Engineer: An arginine in a loop just past a helix marks this site on dodecin from Actinomycetes. The binder is an antibody Fv.

Target: MSNHTYRVTEIVGTSPDGVDEAIRNGINRASQTLRNLDWFEVTQVRGQLEDGQIAHWQVGLKVGFRLEESE

Starting design: VH: EVQLVESGGGVVQPGGSLRLSCVASGFTFSDYEDNWVRQAPGKGLEWVAFVSTDGKKKYYAESVRGRFTISRDDSKNTVFLQMDSLRPEDTAIYYCAKIYLNKERNEVPSAFQHWGQGTLVTVSS VL: QSALTQPASVSGSPGQSITISCTGTSSNLGDNNLVSWYRQHPGEAPKAIIFDNSKRPSGISNRFSGSKFGNTASLTISGLQAEDEADYYCAANLNGYRWLFGGGTKVTVL

Co-folded model of the target and the binder:
Amino acid sequence: MSNHTYRVTEIVGTSPDGVDEAIRNGINRASQTLRNLDWFEVTQVRGQLEDGQIAHWQVGLKVGFRLEESE
Amino acid sequence: EVQLVESGGGVVQPGGSLRLSCVASGFTFSDYEDNWVRQAPGKGLEWVAFVSTDGKKKYYAESVRGRFTISRDDSKNTVFLQMDSLRPEDTAIYYCAKIYLNKERNEVPSAFQHWGQGTLVTVSS
Amino acid sequence: QSALTQPASVSGSPGQSITISCTGTSSNLGDNNLVSWYRQHPGEAPKAIIFDNSKRPSGISNRFSGSKFGNTASLTISGLQAEDEADYYCAANLNGYRWLFGGGTKVTVL
Repeated sequence: MSNHTYRVTEIVGTSPDGVDEAIRNGINRASQTLRNLDWFEVTQVRGQLEDGQIAHWQVGLKVGFRLEESE
Repeated sequence: EVQLVESGGGVVQPGGSLRLSCVASGFTFSDYEDNWVRQAPGKGLEWVAFVSTDGKKKYYAESVRGRFTISRDDSKNTVFLQMDSLRPEDTAIYYCAKIYLNKERNEVPSAFQHWGQGTLVTVSS
Repeated sequence: QSALTQPASVSGSPGQSITISCTGTSSNLGDNNLVSWYRQHPGEAPKAIIFDNSKRPSGISNRFSGSKFGNTASLTISGLQAEDEADYYCAANLNGYRWLFGGGTKVTVL
């Protein structure tokens, strides 16, 4: 049995279409080049306002990914 | 020097099977993700399959899902593509292609960095 | 989805610049999809010339540049040379593990 060590990095996902879509966008972009993404944590939800309307959702995320064991 | 050498191609009838191999040298084999990319005669490139550095994640193009199986054997520095239920549209040159995983940062570049010279598979009656 | 859209052919004279387009949709070549470009000389394996939209691998001439705007990626070859005559493919990284190629563009140096 091994214990996993995680590196945590912060990203911000955005979307005009809601919080869930902003999270998916952030994770999808991170997944392009980061491996072993195991979990995320929402740290902030913010919105950009224009003319009294929500233009974009801005969702702060911590993403944890497992470090590969050395050989 | 780094090299990727594919083998196992040949002529087979529809419904038949082949097993392709890609032997790597000059690499730290466990630092690379492996892919197969194929090219039908006179046509463009098509991604076929992916396997992670530890062999646990595998993904396939929809056109081959359920018929092809990718695997790796670290003791032989070799990546395999088992191709079952072959069809004429599977006729192509099959390339193995590698992506370096920076294990310290868990990062890859978004490109196939190393390619073999390919092995030809012909499916015809 | 079958392939990203590239022109079938592009030609130019030595010393000129040419640009190859690669167009997809918001789902396969959008803000979250990184693009790479490959050159393939006849009878040879492809070789990566651009990754992560605009970066060049070591050993690739700065005559090659890549960009992405909207759902379209572009490869520009400046100072066109005879050796640039080849097939060029774009590829989009769909979710880190799956890939979609363009149909390819034949570059002719006149």

Analyst: That is Arg35, which forms a salt bridge with H:Glu33 and lies against H:Leu101 and L:Tyr97. H: and L: mark the binder's heavy and light chains, target residues have no prefix, and numbering is sequential along each chain. All structures and outcomes here are computed predictions, untested by experiment.

Engineer: Assume H:E107L is introduced. Is binding predicted to drop?

Analyst: Yes, it is predicted to drop. The glutamate rests against Leu34, which might seem to suit leucine, but the variant cannot be placed reliably, so the cause is unclear.

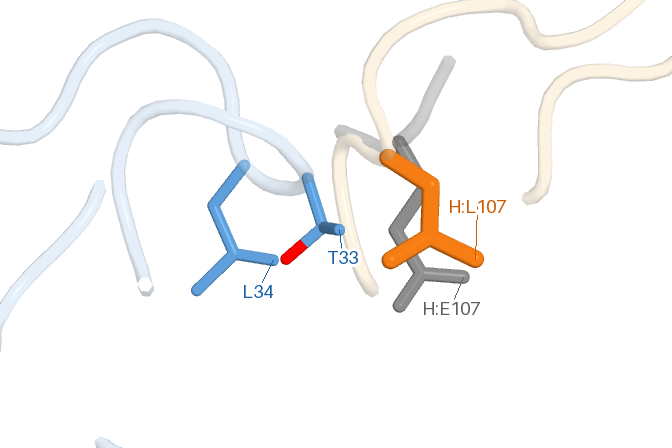
H:E107L near Thr33 and Leu34, with the old side chain gray, the new one orange and target residues blue. Only one of the repeated predictions is pictured each time, with dashes for its possible hydrogen bonds; the description keeps to bonds found in a majority of the models.

Engineer: Would H:L101V with H:E104D bind less well than the current lead?

Analyst: Yes, less well, as modelled. H:Leu101 touches Arg35, and the H:Glu104 backbone hydrogen-bonds to Arg7. Shorter side chains may fit less snugly, but there is no dependable structure to confirm it.

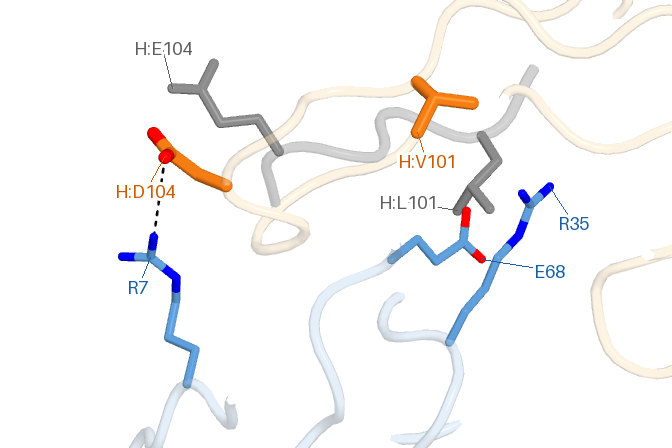
H:L101V and H:E104D with Arg7, Arg35 and Glu68.

Engineer: Does L:Y97H bind more tightly?

Analyst: No, predicted binding is essentially unchanged. Tyrosine lies against Arg35; whether histidine's smaller ring does too is uncertain, as its placement is unresolved. Tyrosine stays.

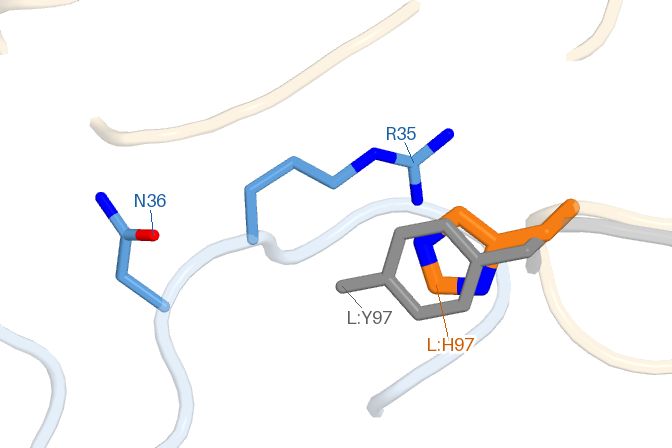
L:Y97H with Arg35 and Asn36.

Engineer: Suppose H:T53D is made. Is binding predicted to fall?

Analyst: No, it is predicted to stay level. Threonine grazes Glu68. The new aspartate and H:Asp54 both sit close to that like charge, while H:Lys103 trades packing for a salt bridge with it. These effects may cancel, and the substitution is not kept.

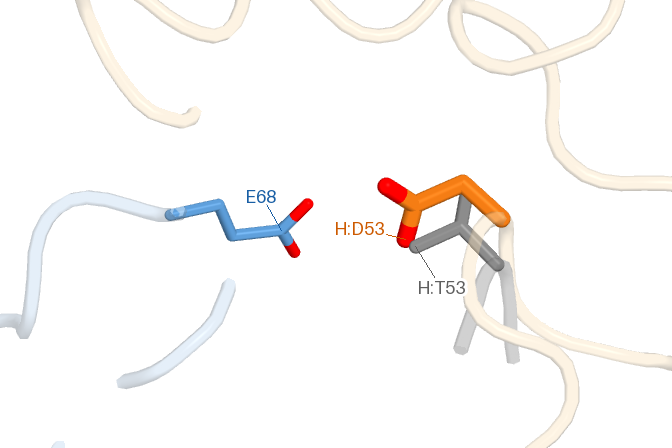
H:T53D with Glu68.

Engineer: Would H:K103N plus L:Y97W bind less well?

Analyst: Yes, weaker binding is expected. Asparagine removes a positive charge beside Glu68, and tryptophan enlarges the ring beside Arg35. Without a trustworthy pose, either could be responsible. The starting design remains the current lead.

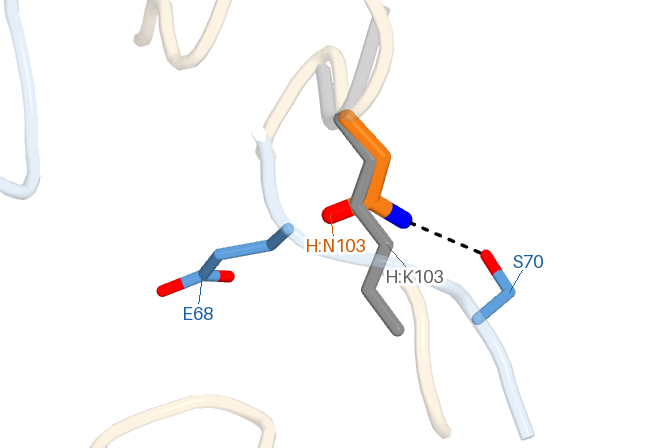
H:K103N with Glu68 and Ser70.

Engineer: Does H:N106G with L:L94G bind more tightly?

Analyst: Yes, far more tightly by prediction, and it becomes the current lead. H:Gly106 keeps the backbone-to-backbone hydrogen bond with Arg35 but gives up asparagine's bonds to the Arg35 and Arg66 backbones and its packing against Arg35 and Phe65. L:94 only brushes Gln32 either way. Lost contacts don't explain a gain. Glycine may let a loop settle with less strain, but neither substitution is isolated.

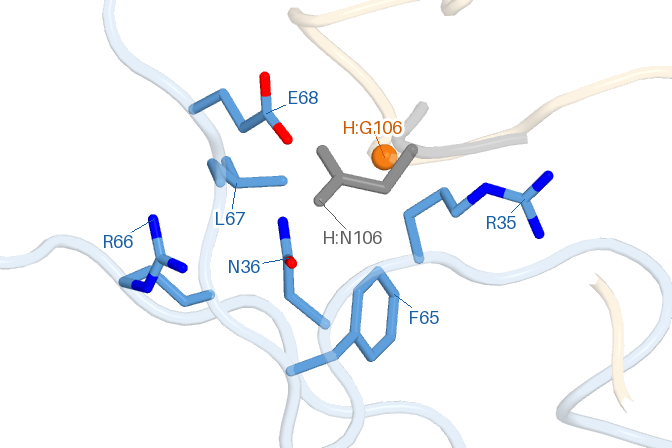
H:N106G with Arg35, Asn36, Phe65 and Arg66.

Engineer: Assume H:R105D and H:G106N are added. Is binding predicted to drop?

Analyst: Yes, a drop is predicted. Asparagine regains its old contacts, but aspartate loses the packing and backbone hydrogen bond that H:Arg105 makes with Arg7. Despite its complementary charge, it scarcely reaches that arginine.

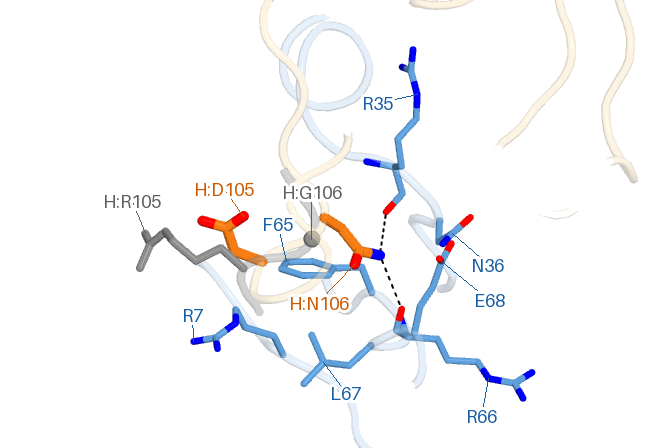
H:R105D and H:G106N with Arg7, Arg35, Phe65 and Arg66.

Engineer: Would H:G106N with H:E107I bind less well?

Analyst: Yes, far less well in the prediction, with no reliable pose. In the current lead, H:Glu107 touches Leu34 and forms a salt bridge with Arg7. Isoleucine cannot make that bridge, which may matter, though asparagine could share the blame.

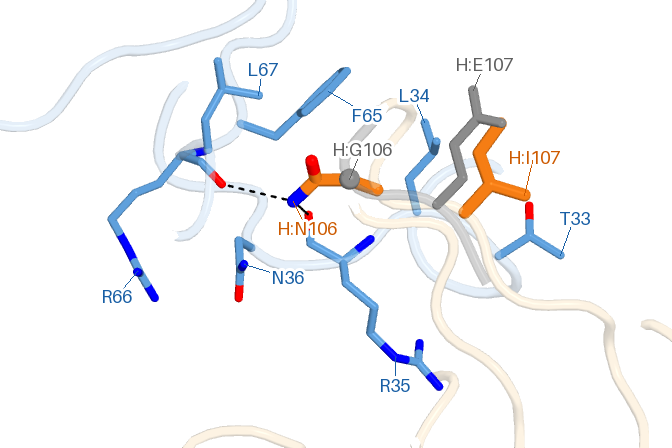
H:G106N and H:E107I with Thr33, Leu34, Arg35 and Phe65.

Engineer: Does L:G96W bind more tightly?

Analyst: No, computed binding is far weaker. The glycine's backbone hydrogen-bonds to Arg35, and a bulky indole probably cannot fit so close to the target. The variant's placement is too uncertain to show this.

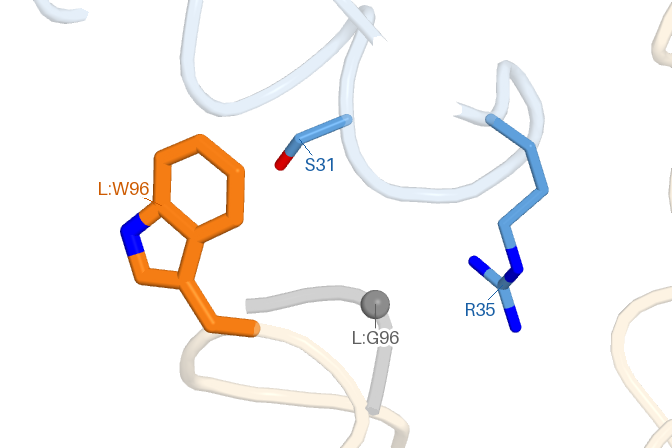
L:G96W laid onto the earlier design's pose, with Ser31 and Arg35.

Engineer: With H:R105W and L:G96S, is binding predicted to fall?

Analyst: Yes, it is predicted to fall. Serine keeps the Arg35 bond and adds hydrogen bonds to Ser31. Tryptophan still lies against Arg7 but loses the backbone bond, while H:Glu104 gains one and H:Glu107 leaves Leu34. The new bonds apparently don't compensate, and either substitution may carry the cost.

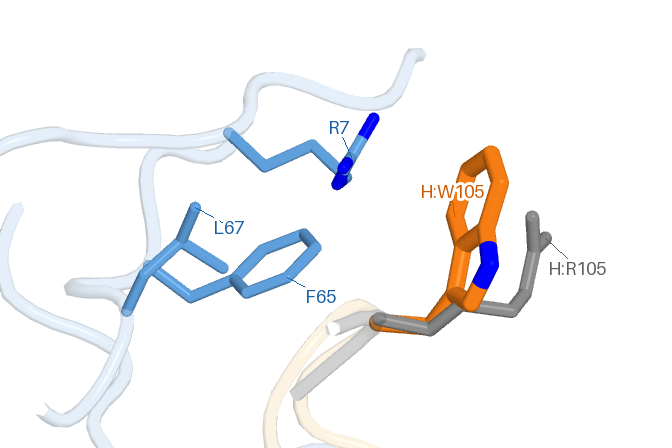
H:R105W with Arg7, Phe65 and Leu67.

Engineer: Would H:V108F bind less well?

Analyst: No, it is expected to bind better, and it joins the current lead. Valine touches Thr33 and Arg35. Phenylalanine keeps those contacts and the backbone bond with Thr33, and also reaches Gln32 and Leu34. The gain likely comes from the broad ring covering more of the helix end.

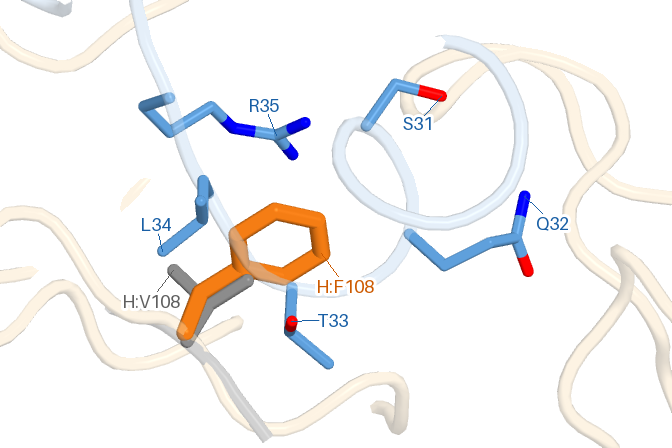
H:V108F with Ser31, Gln32, Thr33, Leu34 and Arg35.

Engineer: Does H:P109I with H:A111Y bind more tightly?

Analyst: Yes, tighter binding is predicted, and both carry forward. Neither position contacts the target consistently, before or after. H:Phe108 now also reaches Ser31, so the pair may act indirectly by reshaping the loop, although H:Glu33 also ends up near the like-charged Glu68.

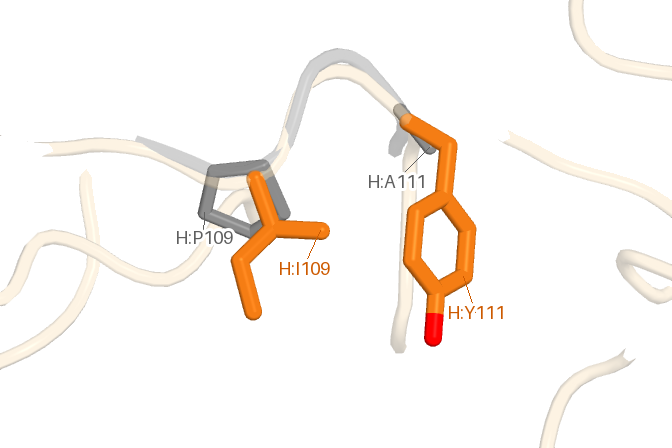
H:P109I and H:A111Y, with no target residue close enough to draw.

Engineer: Assume H:G106N and H:F108V are introduced. Is binding predicted to drop?

Analyst: Yes, the predicted drop is large. Valine retreats to Thr33 and Arg35, giving up Ser31, Gln32 and Leu34. Asparagine adds contacts with Arg35, Phe65 and Arg66, but hydrogen bonds from H:Lys57 to Asn36 and H:Arg105 to Arg7 disappear. Both reversions may contribute.

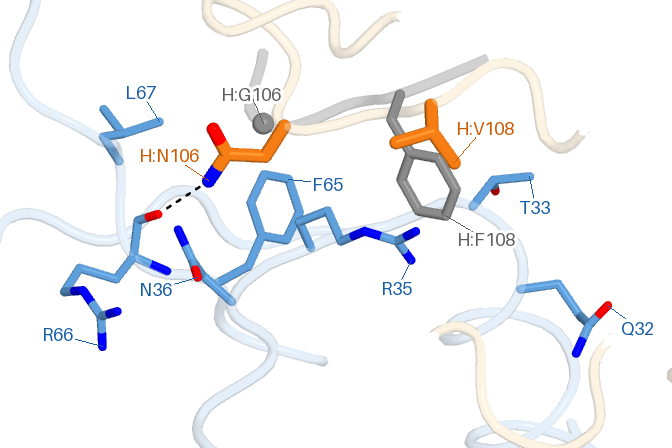
H:G106N and H:F108V with Gln32, Thr33, Arg35 and Phe65.

Engineer: Would H:G106F with L:D31Y bind less well?

Analyst: Yes, far less well, as modelled. The phenylalanine touches Arg35, Asn36 and Arg66 through Glu68, but hydrogen bonds from H:Thr53 to Glu68 and H:Lys57 to Asn36 are lost, perhaps because the ring wedges them apart. L:31 swaps a glancing contact with Arg29 for one with Thr14; its share is unknown.

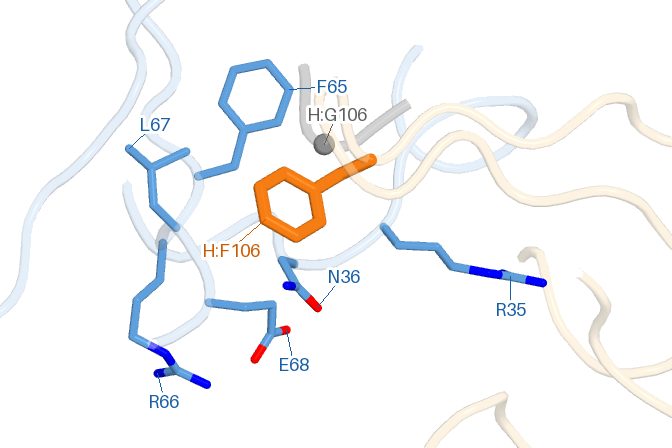
H:G106F with Arg35, Asn36, Arg66, Leu67 and Glu68.

Engineer: Does H:S52R with H:R105S bind more tightly?

Analyst: No, predicted binding is weaker. H:Ser52 hardly meets Glu68, whereas arginine lies against it and bonds to Asn36. However, it sits near the positive Arg66, and H:Lys57 loses its own Asn36 bond. H:Ser105 gives up the hold on Arg7, and the H:Glu107 salt bridge goes too. Either disruption could explain the result.

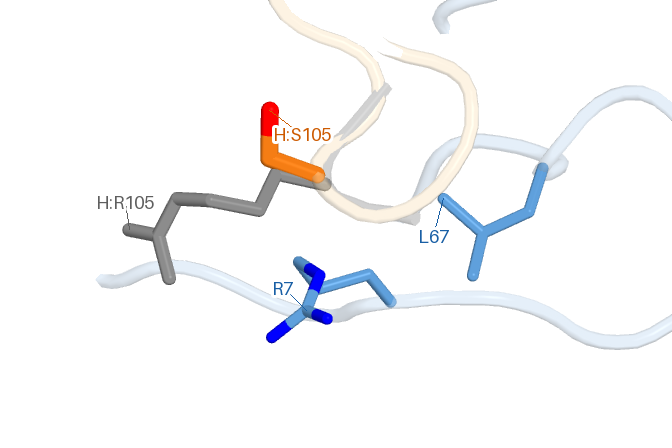
H:R105S with Arg7 and Leu67.

Engineer: Which design is best overall?

Analyst: The one carrying H:N106G, H:V108F, H:P109I, H:A111Y and L:L94G. It is predicted to bind far better than the start, with moderate confidence in its interface.

Final design: VH: EVQLVESGGGVVQPGGSLRLSCVASGFTFSDYEDNWVRQAPGKGLEWVAFVSTDGKKKYYAESVRGRFTISRDDSKNTVFLQMDSLRPEDTAIYYCAKIYLNKERGEFISYFQHWGQGTLVTVSS VL: QSALTQPASVSGSPGQSITISCTGTSSNLGDNNLVSWYRQHPGEAPKAIIFDNSKRPSGISNRFSGSKFGNTASLTISGLQAEDEADYYCAANGNGYRWLFGGGTKVTVL

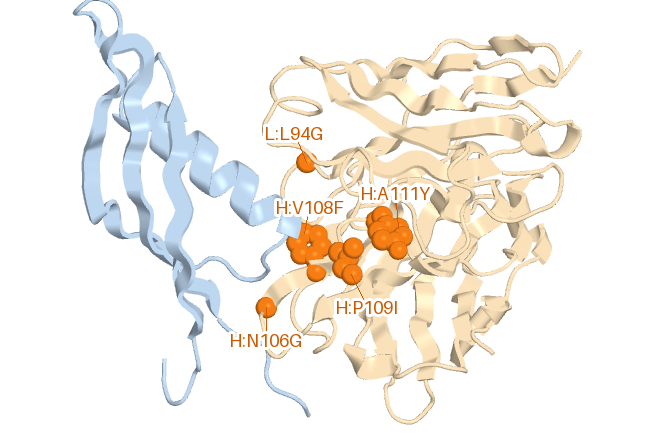
The whole final complex, with the target pale blue, the binder pale orange and side chains that differ from the start as orange spheres.

Engineer: What does this target want from a binder?

Analyst: The predictions favor surrounding Arg35 with an acid at H:33, hydrophobic or aromatic side chains at H:50, H:101 and L:97, and backbone hydrogen bonds from glycines at H:106 and L:96. Phenylalanine at H:108, across the helix end, is the clearest single gain. The preference for glycine at H:106 is consistent, but always seen alongside another substitution.

They also favor keeping arginine at H:105 and glutamate at H:107 against Arg7, with isoleucine at H:109 and tyrosine at H:111 together behind the interface. They disfavor bulky rings at L:96 or H:106 and aliphatic replacements at H:107. Extra contacts or matching charges alone do not ensure better predicted binding, especially when neighboring hydrogen bonds are lost.